The target was the XisI protein from Saprospirales.

Target sequence: MDTLKKYQDAVVDLMEHYAATPFSNSPTVEKQVIADRERNRFQVIGFGWENEDKLVHSTFLHFEIKNGKVWVQQNWTEIPVATELMNRGVAKTDIVLGFVPEYARQDTEYAVA

Starting antibody Fv: VH: QVQLQESGPGLVKPSETLSLTCTVSGFSGTQFRYHWVRQAPGKGLEWLGVIFPNGITSYNTPFTSRLTISVDTSKNQFSLKLSSVTAADTAVYYCARRNSLDGHHWGQGTLVTVSS VL: EIVLTQSPDFQSVTPKEKVTITCRASQSVSSYLHWYQQKPDQSPKLLIKHASTLASGIPSRFSGSGSGTDFTLTINSLEAEDAATYYCQQVESYPLTFGQGTKLEIK

Modelled complex:
């Protein structure tokens, strides 16, 4: 198993873990795991009609794999995604907090790029 | 450094709407989510709800019919409206911001009293 | 919704002693549980995040353990300044919920 497949599996496993618990206040809003392993783009979106007048369509988790590193592009959950990725075998030096501006990433304990 | 400041009337009459604003200073971005928590005098903490930057909300079950949380990212503000208040809604109201790093930043709290 | 039950509700403690506070969840919250300290007339302060990770600036005498449904906050060698009310909070799923609180007083 190469490092890319290992990291893809870590990301997908984390996203499936998050998606397994429905939204408690909005059970009609589905958590959909969207995993493109070929292009290394991964998302969990919330999608569904919360009531007859309100459609929810938003990204809650967004990861990418670039140059052997896992980029956290969005985390709108309570999950400590960097820790969870490390628990799934992603090296700390291979995690980038992409939602942090580049000039501030050196202060994060994770990779800059 | 990040600071949160609650503002609004300290006294609200029964049956009216309680309205508060939280202003967030310092680093602000679209990756944060904003919470309201309250604490009645001598009681424990009660989570009210959360709003995401895109306007999606989740409310604690007892408040789903009375609570509205909104956000104005251009002003780095988010707000709380609680309709049809009673004396049971008297509490210190806290705003808070969270992110994926360690983003537990709380405001200092503001007491709102519901009284005639 | 997930109910958190803390024990004890109140404890009078002597400085230098080890103090243990528990939090039991009505269903699994994995490790997604926080501990807060609140002193009178102050905002809650995060002590432990995600069951066992010490928050920034918190003294090492504080520690957390547990996963699933049973969690423990430990204060090794209590100091007078640790007199406060302690809350657990689950962050596994919305609505987020707090335990009822545990008040520690110094003898």
């Amino acid at each position: 198993m190469d490092t890319l497949k290992k990291y893809q599996d870590a990301v997908v496993d984390l996203m499936e873990h998050y998606a397994a618990t429905p939204f408690s206040n909005s059970p009609t809003v589905e958590k959909q795991v969207i995993a493109d392993r070929e292009r290394n783009r991964f998302q969990v979106i919330g999608f569904g009609w919360e009531n007859e007048d309100k459609l929810v369509h938003s990204t809650f988790l967004h990861f990418e794999i670039k140059n052997g590193k896992v980029w956290v592009q969005q985390n709108w959950t309570e999950i400590p995604v960097a820790t969870e990725l490390m628990n799934r075998g992603v090296a700390k030096t291979d995690i980038v907090l992409g939602f942090v501006p580049e000039y501030a990433r050196q202060d994060t304990e994770y990779a800059v790029a | 450094q990040v600071q949160l400041q609650e503002s609004g009337p300290g006294l609200v009459k029964p049956s009216e709407t309680l309205s508060l604003t939280c202003t967030v200073s310092g680093f602000s971005g679209t990756q944060f989510r904003y919470h309201w928590v309250r604490q009645a005098p001598g009681k424990g903490l009660e989570w009210l709800g959360v709003i995401f930057p895109n306007g999606i909300t989740s409310y604690n079950t007892p408040f789903t019919s009375r609570l509205t949380i909104s956000v104005d990212t251009s002003k780095n503000q988010f707000s709380l409206k609680l309709s049809s208040v009673t004396a049971a809604d008297t509490a210190v109201y806290y705003c808070a911001r969270r992110n994926s790093l360690d983003g537990h930043h709380w405001g200092q709290g503001t007491l709102v009293t519901v009284s005639s | 919704e997930i109910v958190l039950t803390q024990s004890p509700d109140f404890q009078s403690v002597t400085p230098k002693e080890k103090v243990t506070i528990t939090c039991r969840a009505s269903q699994s919250v994995s490790s997604y549980l926080h501990w807060y300290q609140q002193k009178p007339d102050q905002s809650p302060k995060l002590l432990i995040k995600h069951a066992s990770t010490l928050a920034s600036g918190i003294p090492s005498r504080f520690s957390g353990s547990g996963s699933g449904t049973d969690f423990t906050l430990t204060i090794n060698s209590l100091e007078a300044e640790d007199a406060a009310t302690y809350y657990c909070q689950q962050v596994e799923s919305y609505p987020l919920t707090f335990g009822q609180g545990t008040k520690l007083e110094i003898k």

Every structure and outcome here came from a computational prediction, and none was confirmed by experiment.

The first candidate paired heavy-chain P53I with light-chain L96Y (numbered sequentially along each chain). P53 had rested against target W76, while L96 had no steady contact. The binder carrying both was predicted to underperform the starting design, which remained the running best. It could not be placed reliably on the target, so no contacts explained the loss.

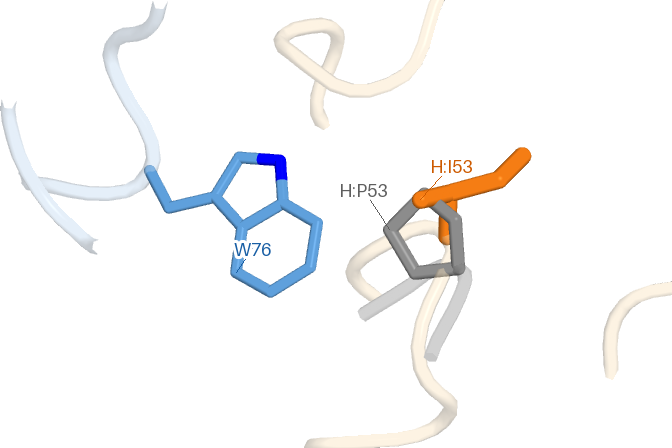
Heavy-chain P53I beside target W76, with the old side chain in gray, the new one in orange and the target in blue. In every panel, a dashed line is a polar contact in that particular model; the description keeps to bonds found in a majority of the models.

Heavy-chain P53F and light-chain V91K changed the proline on target W76 and a valine lying against target E78. With these mutations, the modelled complex weakened. Its arrangement was again uncertain, though the larger side chains may have been hard to accommodate.

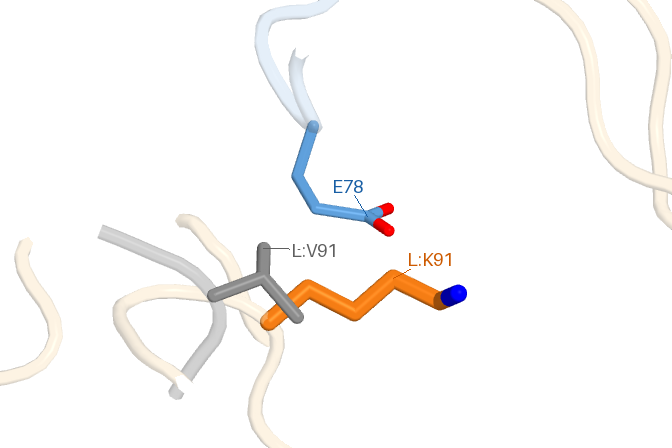
Light-chain V91K beside target E78.

Next came heavy-chain N54I with light-chain E92T. N54 had hydrogen-bonded to target S58 and leaned on target W76, whereas E92 had no regular partner. Against the running best, the prediction was worse. No dependable pose emerged, but isoleucine cannot make asparagine's side-chain hydrogen bond, which may have mattered.

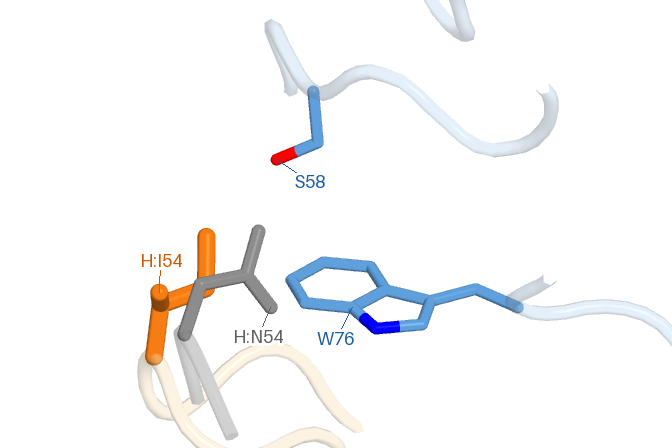
Heavy-chain N54I near target S58 and W76, with the variant laid onto the earlier design's pose.

Heavy-chain T30S was combined with light-chain S31Y/L96Y. T30 had only grazed target W76, and neither light-chain residue had held a steady contact. This binder was predicted to outperform the running best by a wide margin, and all three mutations were carried forward.

The backbone of heavy-chain S30 now hydrogen-bonded to target W76. Light-chain Y31 lay against target P80 and hydrogen-bonded to target E84, while light-chain Y96 both touched and hydrogen-bonded to target E78. Light-chain Y32 also settled against that glutamate, and heavy-chain Q31 lost its bond to target Q74. The tyrosines plausibly bridged gaps, offering rings for packing and hydroxyls for the acidic groups, though no single mutation could be credited.

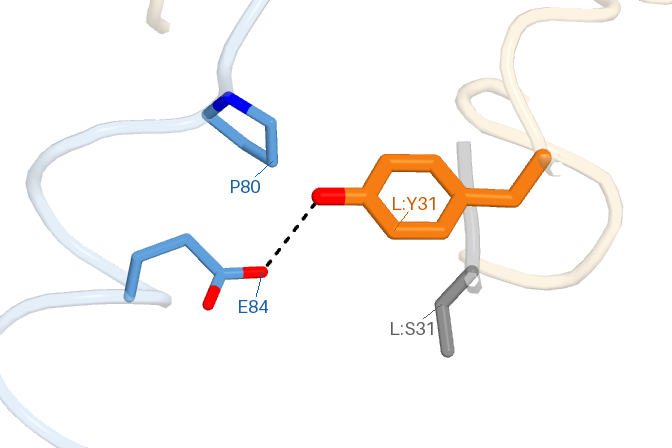
Light-chain S31Y with target P80 and E84.

On that background came heavy-chain S100A and light-chain S93Q. The heavy-chain serine had hydrogen-bonded to target N75, and the light-chain one had brushed target S24. Owing to the pair, the predicted complex strengthened, and this became the running best. A100 bonded to target N75 through its backbone and nestled against target N75 and F99, while Q93 made fuller contact with target S24. A methyl group beside an aromatic ring and glutamine's longer reach may each have improved the fit.

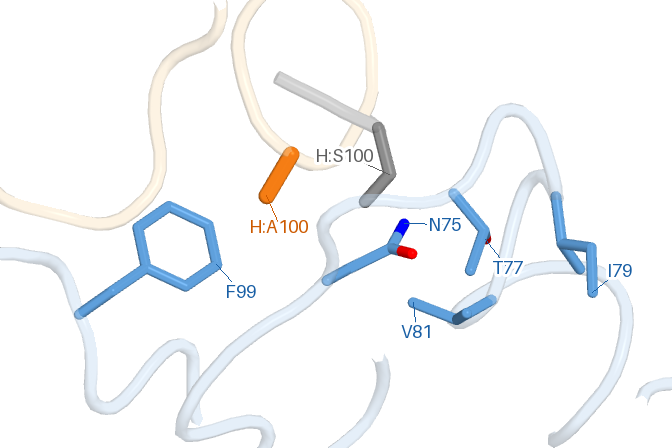
Heavy-chain S100A among target N75, T77, I79, V81 and F99.

Heavy-chain F32Y/R33T/S58D followed. F32 had no steady partner, and heavy-chain S58 had skimmed target N25. R33 had lain against target W76, hydrogen-bonded to the backbone of target T77 and formed a salt bridge with target E78. Relative to the running best, predicted binding was far worse. Neither Y32 nor T33 engaged the target, and heavy-chain A100 lost touch with target F99. D58 gained a hydrogen bond to target N25, apparently too little to replace the arginine's contacts.

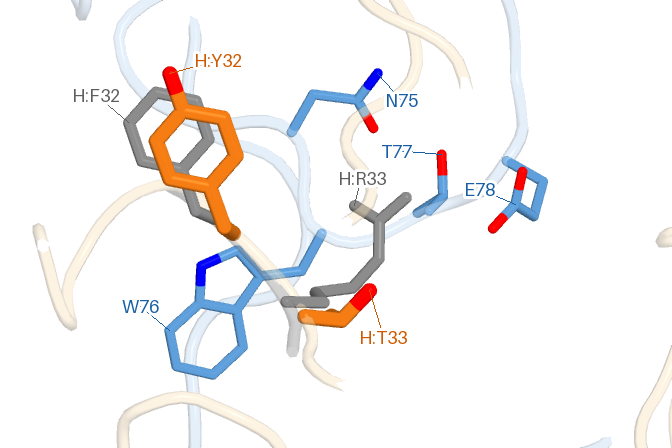
Heavy-chain F32Y/R33T near target N75, W76, T77 and E78.

Heavy-chain R33T/D102G replaced the same arginine, along with an aspartate that had no stable contact. The resulting binder was expected to bind less well than the running best. T33 again found no partner, and heavy-chain R98 lost its own salt bridge to target E78, although it gained a bond to the backbone of target N75. Losing both salt bridges was a likely cost.

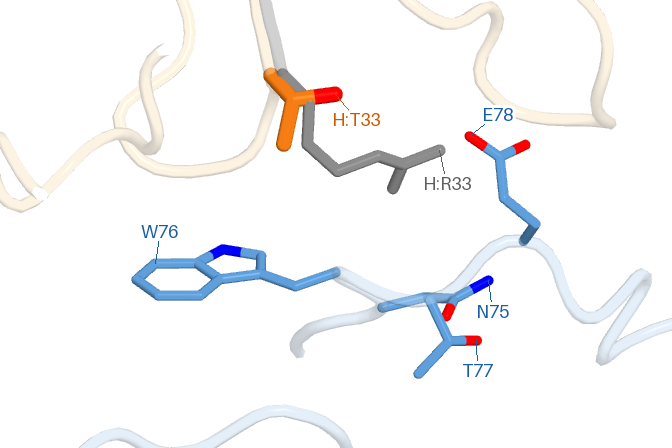
Heavy-chain R33T near target N75, W76, T77 and E78.

In heavy-chain R33T/P53I, both of the original residues had rested on target W76. With the two replaced, the computed complex weakened sharply. T33 managed a hydrogen bond to target E78, but I53 made no lasting contact, and packing on target F99 and P101 was lost at heavy-chain A100 and F27, respectively. Loosening the hold on the tryptophan may have unsettled the neighbouring surface.

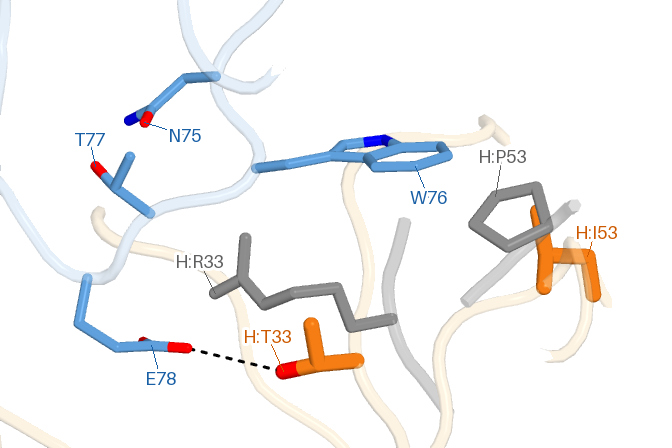
Heavy-chain R33T/P53I with target N75, W76, T77 and E78.

Heavy-chain R33Y/I56K exchanged the arginine spanning target W76 to E78 and an isoleucine that lightly touched target V56 and S58. Compared with the running best, it came out worse in the prediction. Y33 preserved the packing and the backbone bond, but offered target E78 a hydrogen bond in place of a salt bridge. K56 paired with target E50 and lay against target V56. These contacts looked reasonable and did not clearly explain the decline.

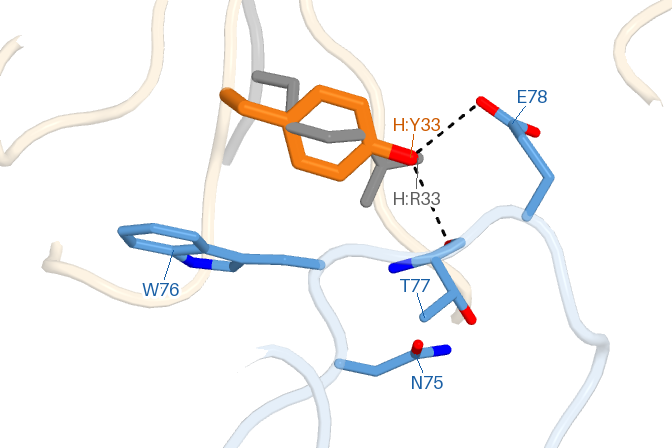
Heavy-chain R33Y with target N75, W76, T77 and E78.

Heavy-chain P53I/N54G altered two neighbours on target W76, the second of which also bonded to target S58. This binder was predicted to fall short of the running best. I53 only grazed the tryptophan, and G54 had no consistent contact. Trading a rigid proline away while adding a flexible glycine may also have made the loop less able to hold its shape.

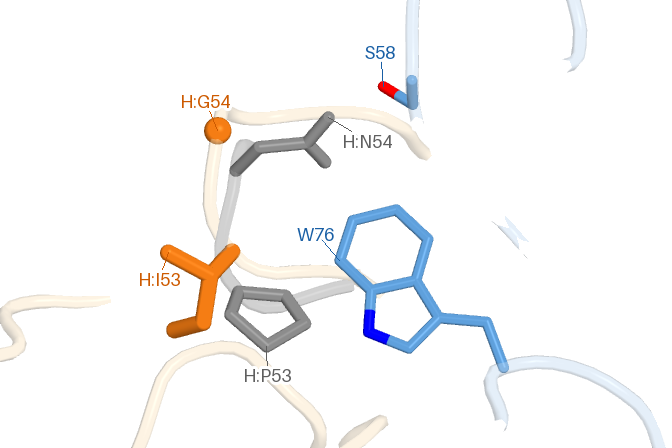
Heavy-chain P53I/N54G near target S58 and W76.

Heavy-chain P53I/S58D changed the proline on target W76 and the serine at the edge of target N25. Together, they left the modelled complex much weaker. D58 hydrogen-bonded to target N25, while I53 scarcely reached the tryptophan. Lost packing and the cost of bringing a charged group out of water could both have contributed.

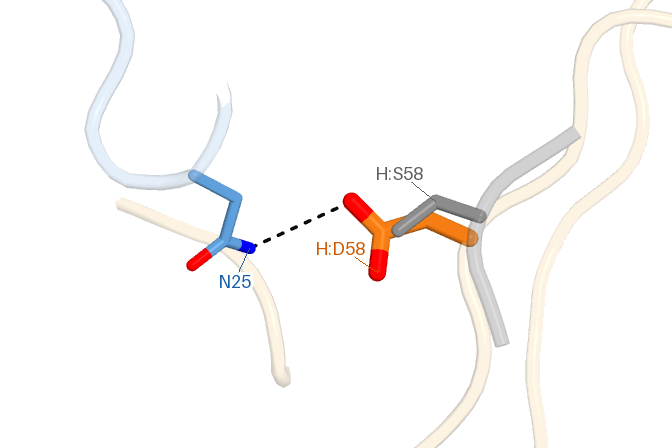
Heavy-chain S58D beside target N25.

Heavy-chain P53I/R98A replaced that proline again, together with an arginine salt-bridged to target E78. Set against the running best, computed binding was worse. I53 kept only a glancing contact with target W76, and A98 had no steady partner. Either loss could have been responsible.

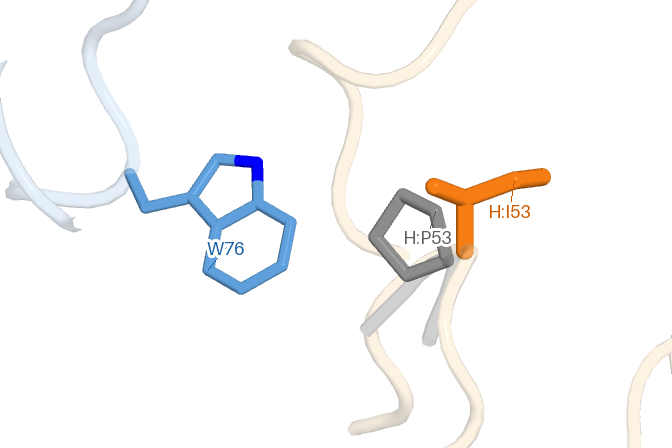
Heavy-chain P53I beside target W76.

Heavy-chain N54G/S58D/R98A involved the asparagine on target S58 and W76, the serine near target N25 and the arginine paired with target E78. The binder carrying them was predicted to trail far behind the running best. G54 and A98 hardly reached target W76 and E78, respectively, while D58 bonded to and pressed against target N25. The two shortened side chains probably gave up more than the aspartate added.

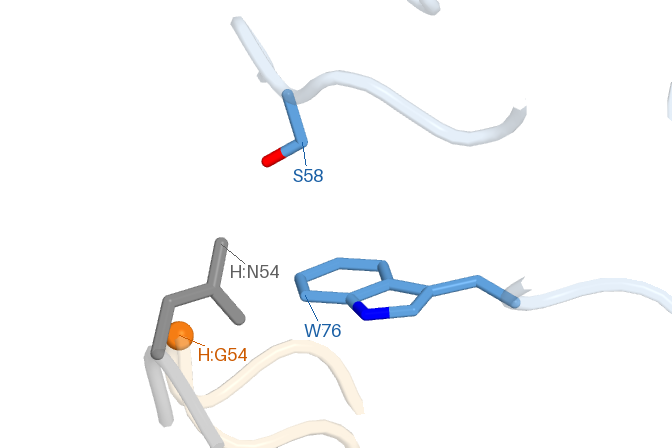
Heavy-chain N54G near target S58 and W76.

Heavy-chain N54Y/R98E also replaced the asparagine bonded to target S58 and the arginine bridging to target E78. As a result, the predicted complex weakened greatly. Y54 still met target W76, but the binder shifted and E98 made no stable contact. Heavy-chain R33 lost its salt bridge, and both it and heavy-chain F52 came off the tryptophan. Repulsion between the new glutamate and target E78 was a plausible cause, though the bulky tyrosine may have contributed.

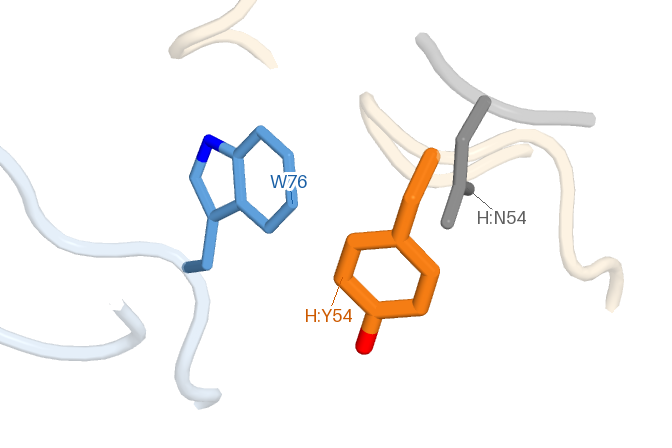
Heavy-chain N54Y beside target W76, with the old binder laid onto the new pose.

Heavy-chain R33N came with light-chain H50L. The arginine had engaged target W76, T77 and E78, while the histidine had bonded to the backbone of target E78 and touched target P80. Versus the running best, the prediction was far worse. The binder moved, N33 made only faint contacts, and L50 sat against target P80 and T83 as light-chain Y31 lost its packing on that proline. Removing bonds to the target backbone from both chains may have let the antibody slide.

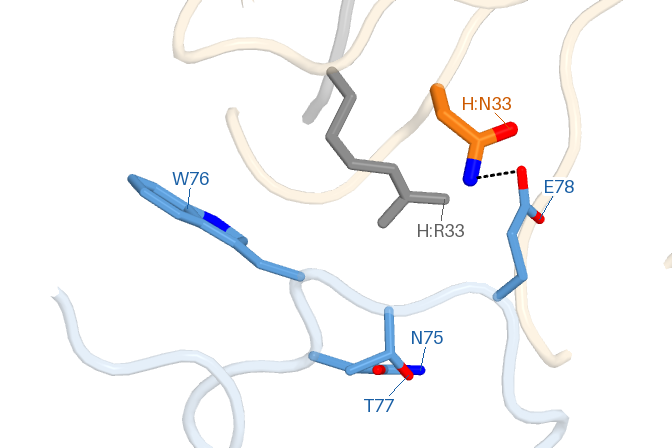
Heavy-chain R33N near target N75, W76, T77 and E78.

Heavy-chain R33L/R98K/L101I changed both arginines paired with target E78, plus a leucine resting on target L97 and F99. This binder was predicted to roughly match the running best, which was retained. L33 kept the packing on target W76, K98 kept a salt bridge to target E78, and I101 added target V81 to the leucine's contacts. Heavy-chain R33 thus seemed replaceable in this setting, perhaps because tryptophan packing and one charge pair survived alongside extra hydrophobic contact.

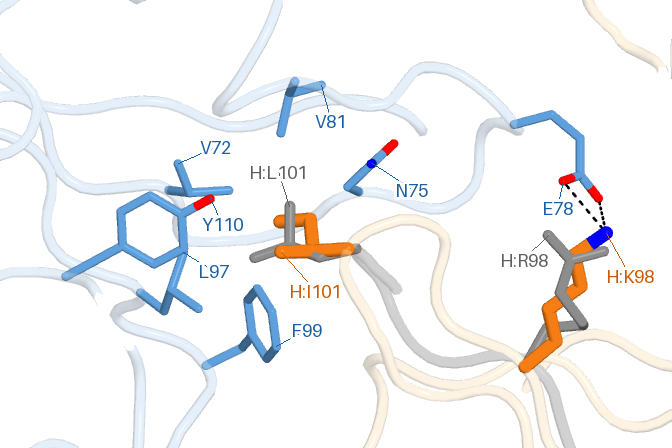
Heavy-chain R98K/L101I among target V72, N75, E78, V81, L97, F99 and Y110.

Heavy-chain F52I/T57I was joined by light-chain Y32R. F52 had lain against target F60 and W76, T57 had brushed target K54, and Y32 had covered target E78 and I79. With these mutations, the modelled complex became far weaker. No trustworthy pose was available to explain why, although losing two aromatic surfaces was a reasonable suspect.

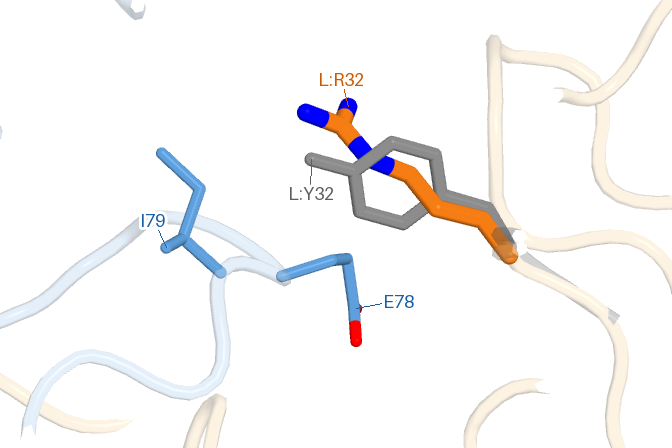
Light-chain Y32R near target E78 and I79, with the variant laid onto the earlier design's pose.

The best design overall was the fifth candidate, carrying heavy-chain T30S/S100A and light-chain S31Y/S93Q/L96Y. It was predicted to bind far better than the start, with moderate confidence in its modelled interface.

Final sequence: VH: QVQLQESGPGLVKPSETLSLTCTVSGFSGSQFRYHWVRQAPGKGLEWLGVIFPNGITSYNTPFTSRLTISVDTSKNQFSLKLSSVTAADTAVYYCARRNALDGHHWGQGTLVTVSS VL: EIVLTQSPDFQSVTPKEKVTITCRASQSVSYYLHWYQQKPDQSPKLLIKHASTLASGIPSRFSGSGSGTDFTLTINSLEAEDAATYYCQQVEQYPYTFGQGTKLEIK

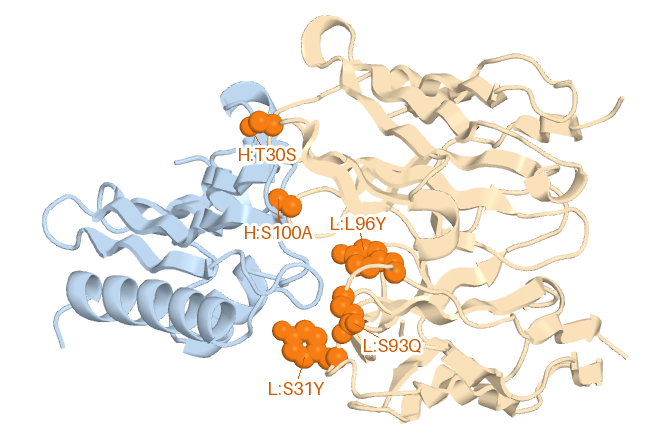
The whole final complex, with the target in pale blue, the binder in pale orange and side chains that differ from the start as orange spheres.

Taken together, the predictions favored a binder that enclosed the target loop from W76 to P80. Target E78 suited positive partners, supplied by heavy-chain R33 and R98, with light-chain Y96 bonding to it and light-chain H50 holding its backbone. Lysine at heavy-chain 98 and leucine at heavy-chain 33 were tolerated together alongside heavy-chain L101I. Around target W76, the preferred arrangement kept the aromatic F52, rigid P53 and hydrogen-bonding N54 of the heavy chain. Tyrosines at light-chain 31 and 32 covered target I79, P80 and E84, while a small residue at heavy-chain 100 and an aliphatic one at 101 fitted the hydrophobic patch at target L97 and F99.

The predictions disfavored candidates with threonine, asparagine or tyrosine at heavy-chain 33, no positive charge at heavy-chain 98, or replacements at heavy-chain 52 to 54, though these were only ever tested in combinations. Every candidate with heavy-chain S58D fared far worse despite its added hydrogen bond. New contacts were favored when they left the packing on target W76 and the charge pairing with target E78 in place.